Engineering an antibody Fv against an Enterococcus cupin

A loop proline presents its rigid, nonpolar ring amid the acidic residues and histidines of the target site, which lies on a cupin type-2 domain-containing protein from Enterococcus.

Target: MTDKDYEKIDEHTARKVLAYGEQLMVVAIAFNGSPETLELHDHPHEQITYVQEGSFEYVIEETTQILHAGESIYVRPHARHGARCISGKGHLIDAFSPIREDYLTKGE

Starting Fv: VH: QVQLVQSGAEVRKPGASVKVSCKASGDRFRYLDLSWVRQAPGQGLEWMGGIHVFLGYTNYAQAFQGRVTITANESTSTAYMELSSLRSEDTAIYYCARRGYDYNALTYWGAGTLVTVSS VL: DIQMTQSPSTLSASIGDRVTITCRASEGISKRLAWYQQKPGKAPKLLIYKASKLESGAPSRFSGSGSGTDFTLTISSLQPDDFATYYCQQSDSGLVTFGGGTKLEIK

Co-folded model of the target and the binder:
Amino acid sequence: MTDKDYEKIDEHTARKVLAYGEQLMVVAIAFNGSPETLELHDHPHEQITYVQEGSFEYVIEETTQILHAGESIYVRPHARHGARCISGKGHLIDAFSPIREDYLTKGE
Amino acid sequence: QVQLVQSGAEVRKPGASVKVSCKASGDRFRYLDLSWVRQAPGQGLEWMGGIHVFLGYTNYAQAFQGRVTITANESTSTAYMELSSLRSEDTAIYYCARRGYDYNALTYWGAGTLVTVSS
Amino acid sequence: DIQMTQSPSTLSASIGDRVTITCRASEGISKRLAWYQQKPGKAPKLLIYKASKLESGAPSRFSGSGSGTDFTLTISSLQPDDFATYYCQQSDSGLVTFGGGTKLEIK
């Protein structure tokens, strides 16, 4: 997806904040290709990831799952996690609580 | 712009406490993740702890557990670091910093607050 | 806690030299590594994040590499403005650890 409102994160991914309020945020992440290595990160926010399109290798701590369109996964606060698109193209929908203020301050 | 404005230099005697403030610009203070980092003269950077304002979640380096308290006041957009039972080794510049678009990194830094502990 | 070991602690170099500074994590941190530059009397300034991504406004002669446990900061051609102290840093579950620093001095 090449929607002009997507912010390019890296060569293979772009992100768009779809909506947010006081305590909830929903973000779309578009994938085109995948990097050679899966990068892991963590944050204090609770997260639910829904696979809107494609298939993903999803890692939480020491556990790996393959997720297909229509499936979802919960990521607890501070858990190291990351996703790799294995279908060539894909879309994830991430829900966060509280809001990811860091997604709103880039370029400030 | 993101700005972190810190309180002025402090002088204390051993055994006392000090409270340093850090005022953040902008209207999203309640969602910030703020850290305190100190640097003794001629020494490296030492992370002391941090707070996520909305969650109220605090995390402290083991070396400061029991002596440091980090708090935030949303109405004034100000975070605080209080260090108790001061020793001469606590003489340092104390920085506040916040996470930014890369959550691992401390992207924005205050100018620092010198705290001098002497008899 | 993840420990960060930085080397060397002091490095003497001449203008124009290629300079390499290393950082090692006590366990794998993927690419969750940042580099900071600090000049005397000033706060640290973010230089590189995610191991290899150059912060906006940082000179292109700076580059970072590595993943897992071993990381490198490289200055391709040292300039007078680059004499400073450099720190690596990681964060894991909210806990932040810095390397011990590398002071880069004029030879």

Numbering runs sequentially along each chain. Every structure here is predicted, and every effect comes from comparing computed interfaces, not from measurement.

The proline is target P98, initially contacted by heavy-chain F54 and L55. The heavy chain also meets target E22 and E101, while the light chain lies along target E39 to D42. Each step edits the best design so far, called the template.

Step 1. Following heavy-chain R98G, the complex shows impaired predicted binding. This CDR-H3 arginine forms a salt bridge with target E101. Glycine offers the carboxylate no partner, which may explain why the variant cannot be placed reliably on the target. Arginine stays.

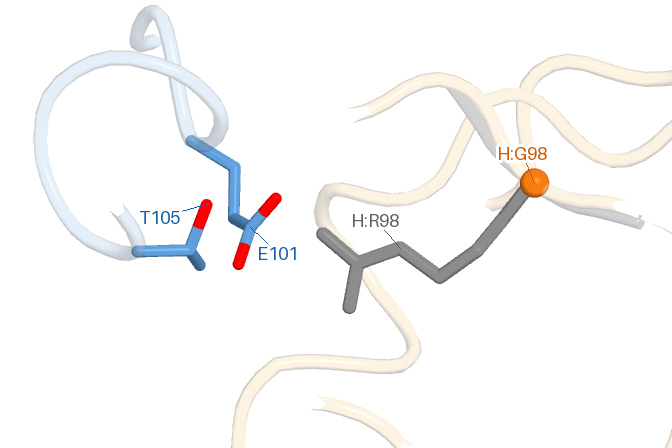
Heavy-chain R98G is laid onto the earlier pose, with the old side chain gray, the new residue orange, and target E101 and T105 blue. Dashes in these pictures mark polar contacts in a single prediction; the description keeps to bonds found in a majority of the models.

Step 2. Heavy-chain Y101G/light-chain S30D is predicted to be unfavorable for binding. The CDR-H3 tyrosine rests against target K106, and the CDR-L1 serine hydrogen-bonds to the target L40 backbone. The variant's pose is uncertain. Either the missing ring or a new carboxylate beside an acidic loop could be responsible, and neither edit is kept.

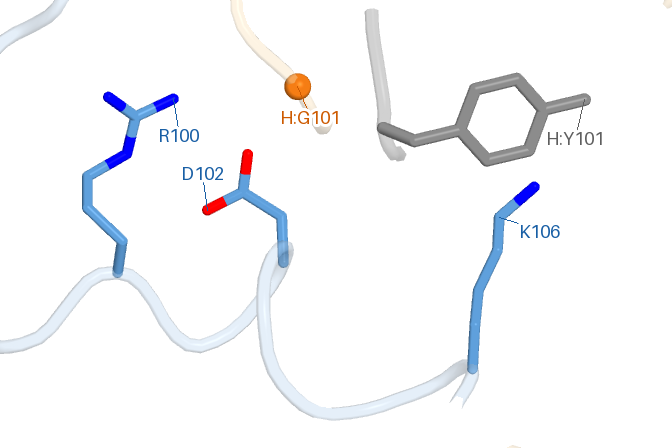
Heavy-chain Y101G is shown with target R100, D102 and K106.

Step 3. One would expect the heavy-chain Y103H variant to bind more weakly than the template. This CDR-H3 tyrosine spreads over target H43, P44, H45 and D102. Histidine, smaller and more polar, probably covers that surface less well, and no dependable pose emerges. Tyrosine is retained.

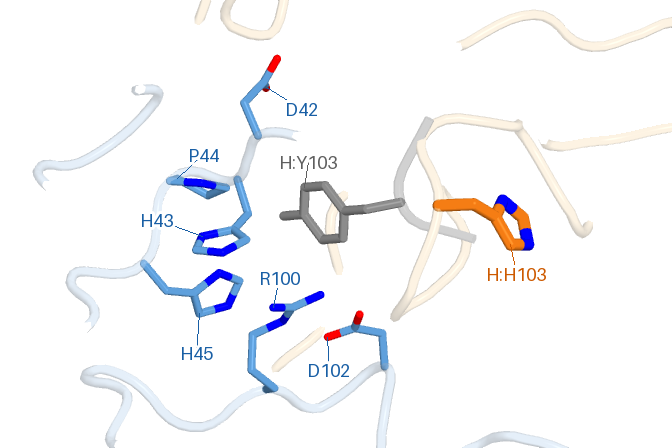
Heavy-chain Y103H is overlaid on the earlier pose beside target H43, P44, H45 and D102.

Step 4. After light-chain S30I, modelled binding is impaired. Isoleucine has no hydroxyl for the target L40 backbone, and its branched bulk may crowd the loop, although the pose is too uncertain to distinguish these explanations. The template is unchanged.

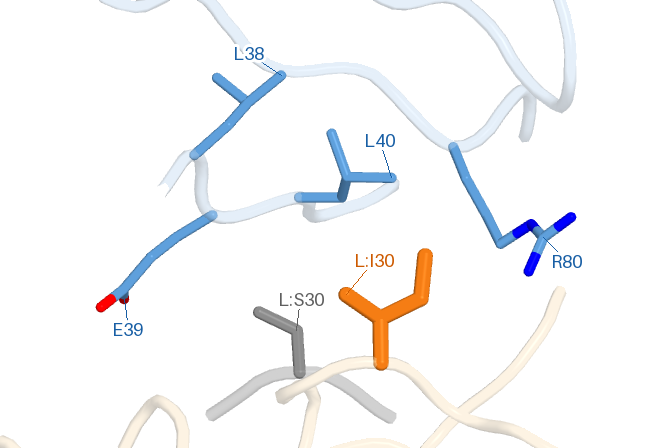
Light-chain S30I is shown with target L38, E39, L40 and R80.

Step 5. Heavy-chain H52F is favorable for predicted binding. The CDR-H2 histidine only grazes target P44, H45 and P98, whereas phenylalanine settles against them, presumably because a nonpolar ring better suits the prolines. Elsewhere, light-chain K53 gains a hydrogen bond to the target I9 backbone. Heavy-chain L55 and Y101 loosen from target P44 and K106, respectively, and light-chain S30 loses its bond to target L40. This variant becomes the template.

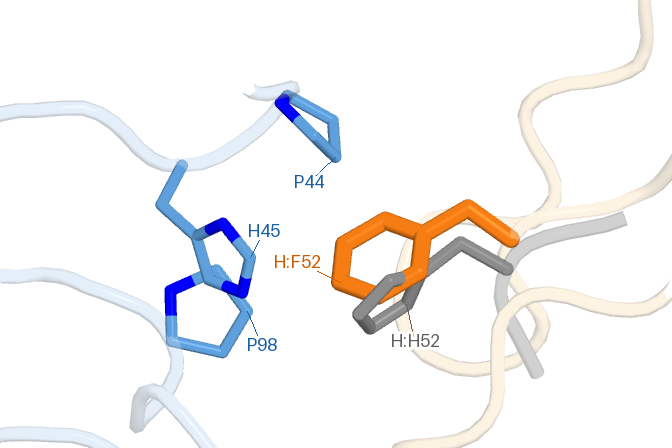
Heavy-chain H52F is shown with target P44, H45 and P98.

Step 6. One would expect heavy-chain F54G to weaken binding greatly. This CDR-H2 ring lies against target Q23 and P98. Glycine removes that cover and may make the loop more flexible, and the variant finds no convincing pose. Phenylalanine stays.

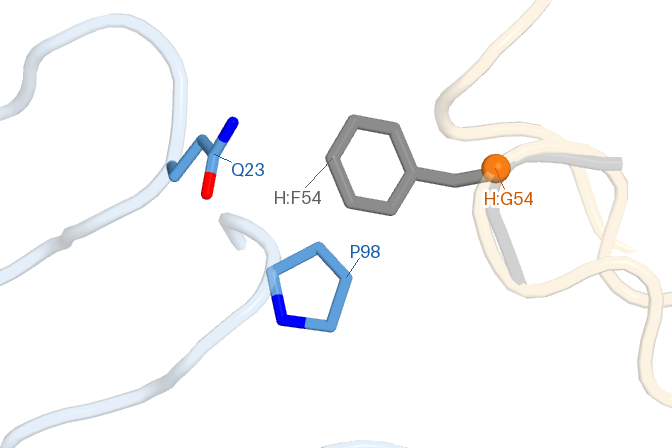
Heavy-chain F54G is shown with target Q23 and P98.

Step 7. Following light-chain S56T, predicted binding is essentially unchanged. The CDR-L2 serine contacts target E108, while threonine makes no consistent contact. Light-chain R32 gains packing against target L40, and light-chain K53 loses its bond to target I9. These changes appear minor or offsetting, and the edit is not kept.

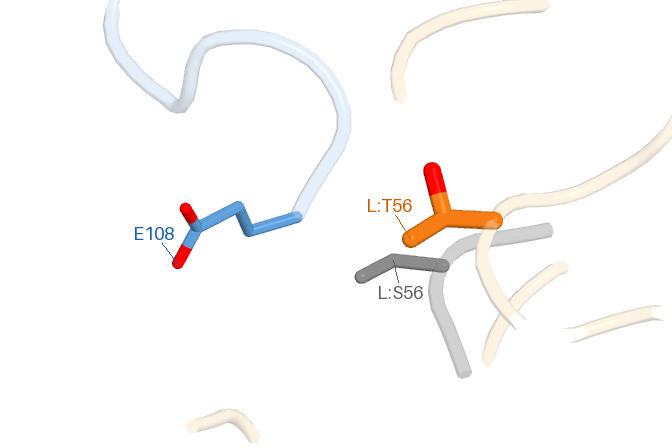
Light-chain S56T is shown with target E108.

Step 8. Heavy-chain Y108F is roughly neutral for computed binding. The CDR-H3 tyrosine merely brushes target T105, and phenylalanine has no persistent partner, so the hydroxyl seems to contribute little. The template stands.

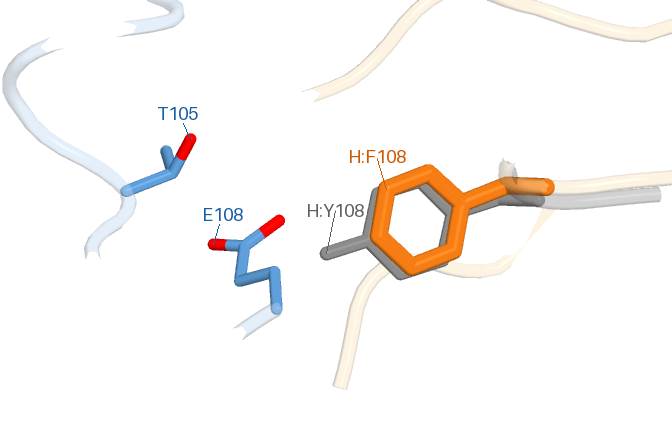
Heavy-chain Y108F is shown with target T105 and E108.

Step 9. One would expect the heavy-chain L55Y/light-chain S30G variant to bind more tightly than the template. In CDR-H2, leucine only skims target P44 and P98; tyrosine presses against P98 and hydrogen-bonds to the target S97 backbone. Heavy-chain Y31 also gains contact with that proline. Light-chain G30 grazes target E39, where serine grazed E39 and L40. The tyrosine's ring and hydroxyl offer a plausible explanation, but the paired edits cannot be credited separately. Both enter the template.

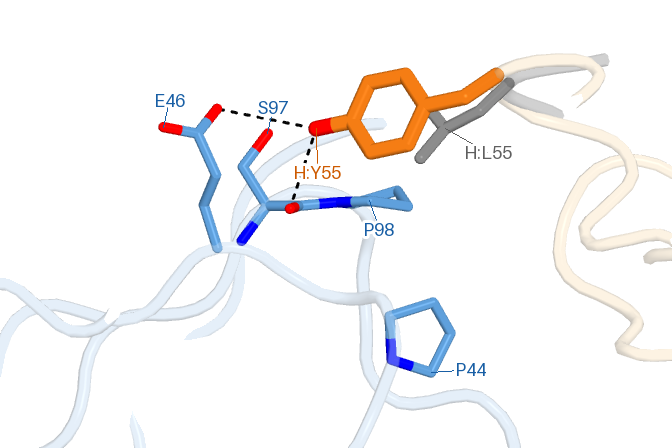
Heavy-chain L55Y is shown with target P44, E46, S97 and P98.

Step 10. With heavy-chain Y101F, the complex shows about the same predicted binding. Tyrosine now makes only glancing contact with target D102, whereas phenylalanine lies against target R15 and K106. The added packing brings no evident benefit, and tyrosine remains.

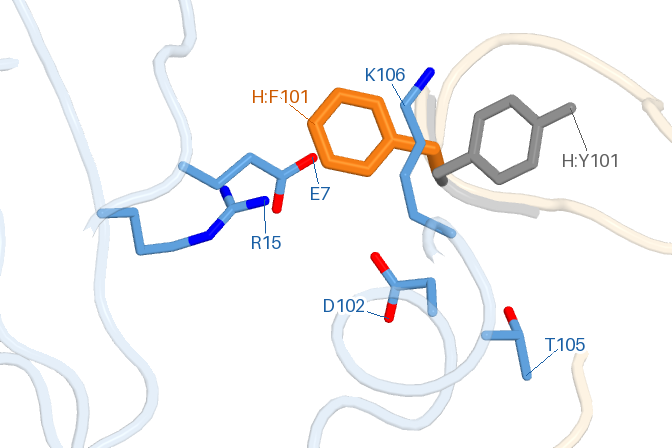
Heavy-chain Y101F is shown with target R15, D102 and K106.

Step 11. Heavy-chain Y101K/light-chain R32Q is unfavorable for modelled binding. Lysine, like tyrosine, scarcely reaches target D102. In CDR-L1, glutamine gives up the arginine's hydrogen bond to the target L40 backbone and sits loosely near L40, H41, D42 and R80. Light-chain D92 also loses a salt bridge with target R80. These losses may outweigh a salt bridge gained between heavy-chain R30 and target E22, and packing gained between light-chain S93 and target H78. Neither edit is isolated, and both are dropped.

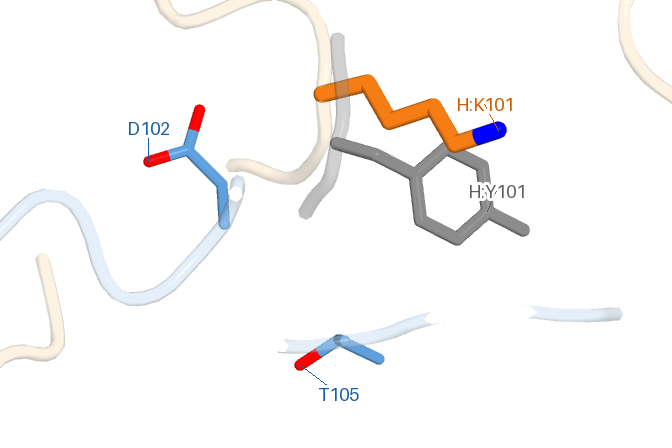
Heavy-chain Y101K is shown with target D102 and T105.

Step 12. One would expect the heavy-chain Y55D variant to bind about as tightly as the template. Aspartate preserves neither the bond to target S97 nor the packing against P98, so the contacts do not explain the result. It cautions against attributing step 9 to tyrosine alone, though tyrosine stays.

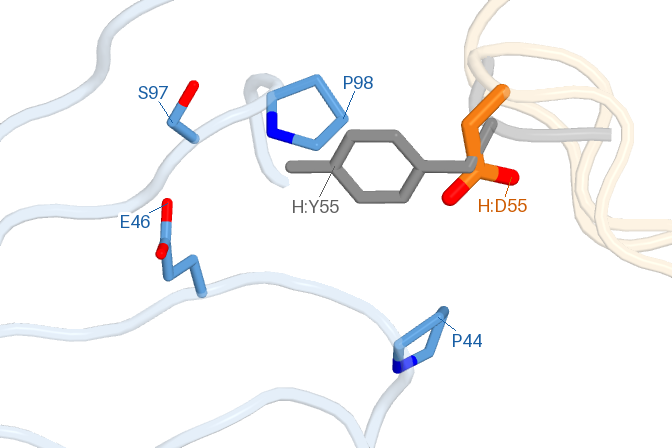
Heavy-chain Y55D is shown with target P44, E46, S97 and P98.

Step 13. Following light-chain R32D, predicted binding is impaired. Charge reversal might seem to relieve repulsion from nearby target R80, but the short aspartate hardly reaches R80, L40 or H41, and the bond to the L40 backbone disappears. Reach and hydrogen-bond donation may matter more here than charge matching. Arginine is retained.

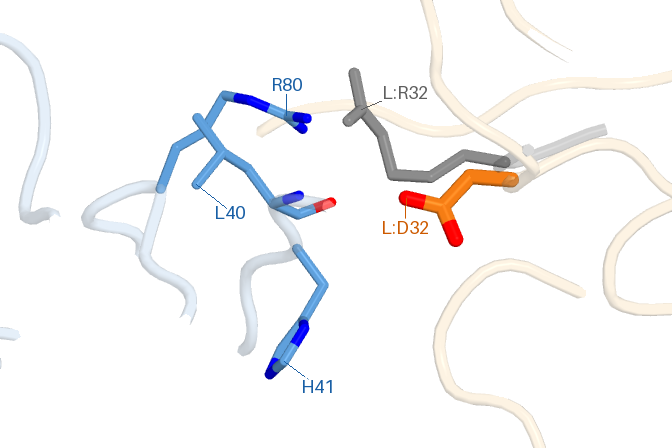
Light-chain R32D is shown with target L40, H41 and R80.

Step 14. Heavy-chain N104Q is predicted to be favorable for binding. The CDR-H3 asparagine has no lasting target contact; glutamine, one methylene longer, hydrogen-bonds to the target D42 backbone. Heavy-chain D102 gains a hydrogen bond to target H41, heavy-chain Y101 meets target Y103, and heavy-chain R30 pairs with target E22. Heavy-chain R28 and L32 lose packing against target L104 and E101, respectively. The extra reach seems to support a wider polar network, and the edit joins the template.

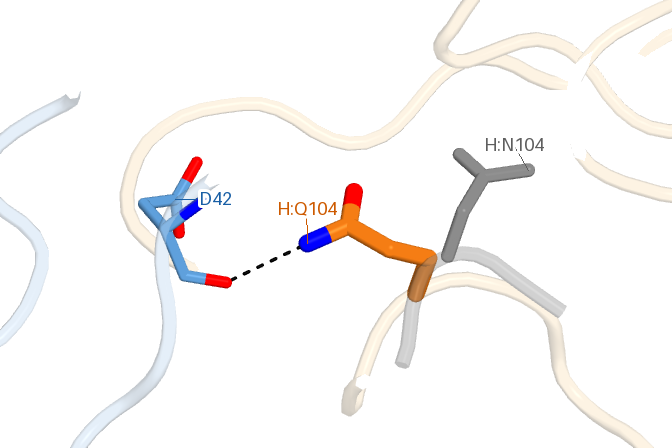
Heavy-chain N104Q is shown with target D42.

Step 15. One would expect the heavy-chain R28P/R30M variant to bind far more weakly. In CDR-H1, R28 only brushes target Y20, E101 and L104, while R30 forms the salt bridge with target E22. Methionine cannot replace that charge, and proline may distort the loop. No trustworthy pose results, and either edit could be responsible. Both are discarded.

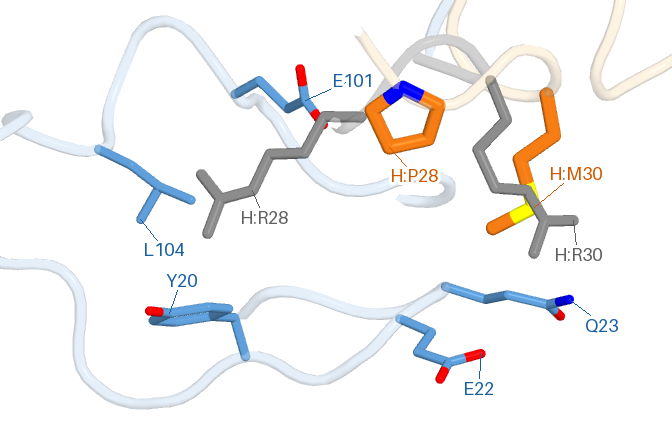
Heavy-chain R28P/R30M is shown with target Y20, E22, Q23, E101 and L104.

Step 16. After light-chain K31L/R32W, computed binding is severely impaired. Leucine preserves the lysine's packing against target E39, but without a complementary charge. Tryptophan trades the arginine's contact with target R80 for packing against H41 and a bond to the L40 backbone. Heavy-chain Y55 gains a hydrogen bond to target E46. However, heavy-chain Y101 loses its hydrogen bond to target R15 and its packing against target Y103, and heavy-chain D102 loses its bond to target H41. Disturbance of CDR-H3 may explain the decline, which cannot be assigned to one edit. The template is kept.

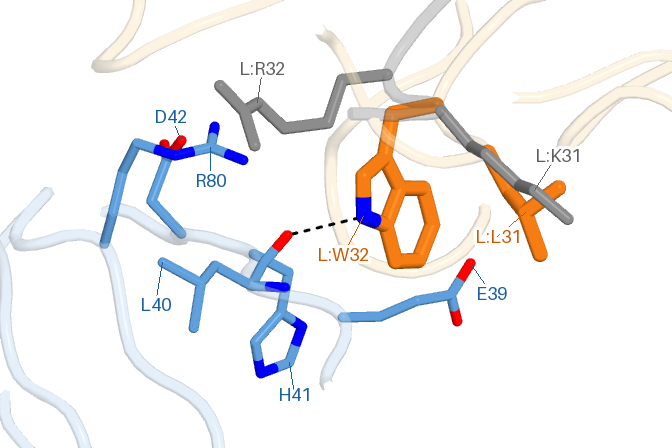
Light-chain K31L/R32W is shown with target E39, L40, H41, D42 and R80.

The best design is the template from step 14, carrying heavy-chain H52F/L55Y/N104Q and light-chain S30G. Its interface is modelled with confidence, and its predicted binding is far better than that of the starting Fv.

Final Fv: VH: QVQLVQSGAEVRKPGASVKVSCKASGDRFRYLDLSWVRQAPGQGLEWMGGIFVFYGYTNYAQAFQGRVTITANESTSTAYMELSSLRSEDTAIYYCARRGYDYQALTYWGAGTLVTVSS VL: DIQMTQSPSTLSASIGDRVTITCRASEGIGKRLAWYQQKPGKAPKLLIYKASKLESGAPSRFSGSGSGTDFTLTISSLQPDDFATYYCQQSDSGLVTFGGGTKLEIK

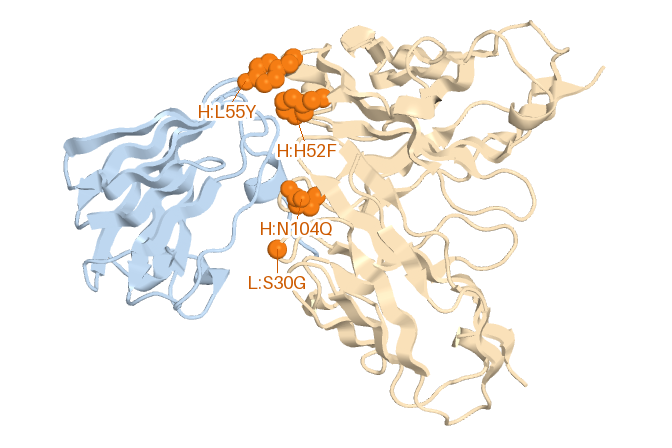
The final complex shows the target in pale blue and the binder in pale orange, with side chains that differ from the start as orange spheres.

Against this target, the predictions favor aromatic cover over P44, H45 and P98, supplied by heavy-chain F52, F54 and Y103. They favor arginine at heavy-chain 98 opposite target E101, and probably at heavy-chain 30 opposite target E22. Long polar side chains suit the region around target L40 to D42: glutamine at heavy-chain 104, and arginine at light-chain 32 despite nearby target R80. Light-chain 30 appears best kept small, while heavy-chain 55 accepts either tyrosine or aspartate. Conservative edits at heavy-chain 101 and 108 and light-chain 56 make little difference.

The predictions disfavor shrinking the central rings, removing the charges that face the target's glutamates, and replacing light-chain R32 with aspartate. Paired edits also suggest caution with glutamine or tryptophan at that position.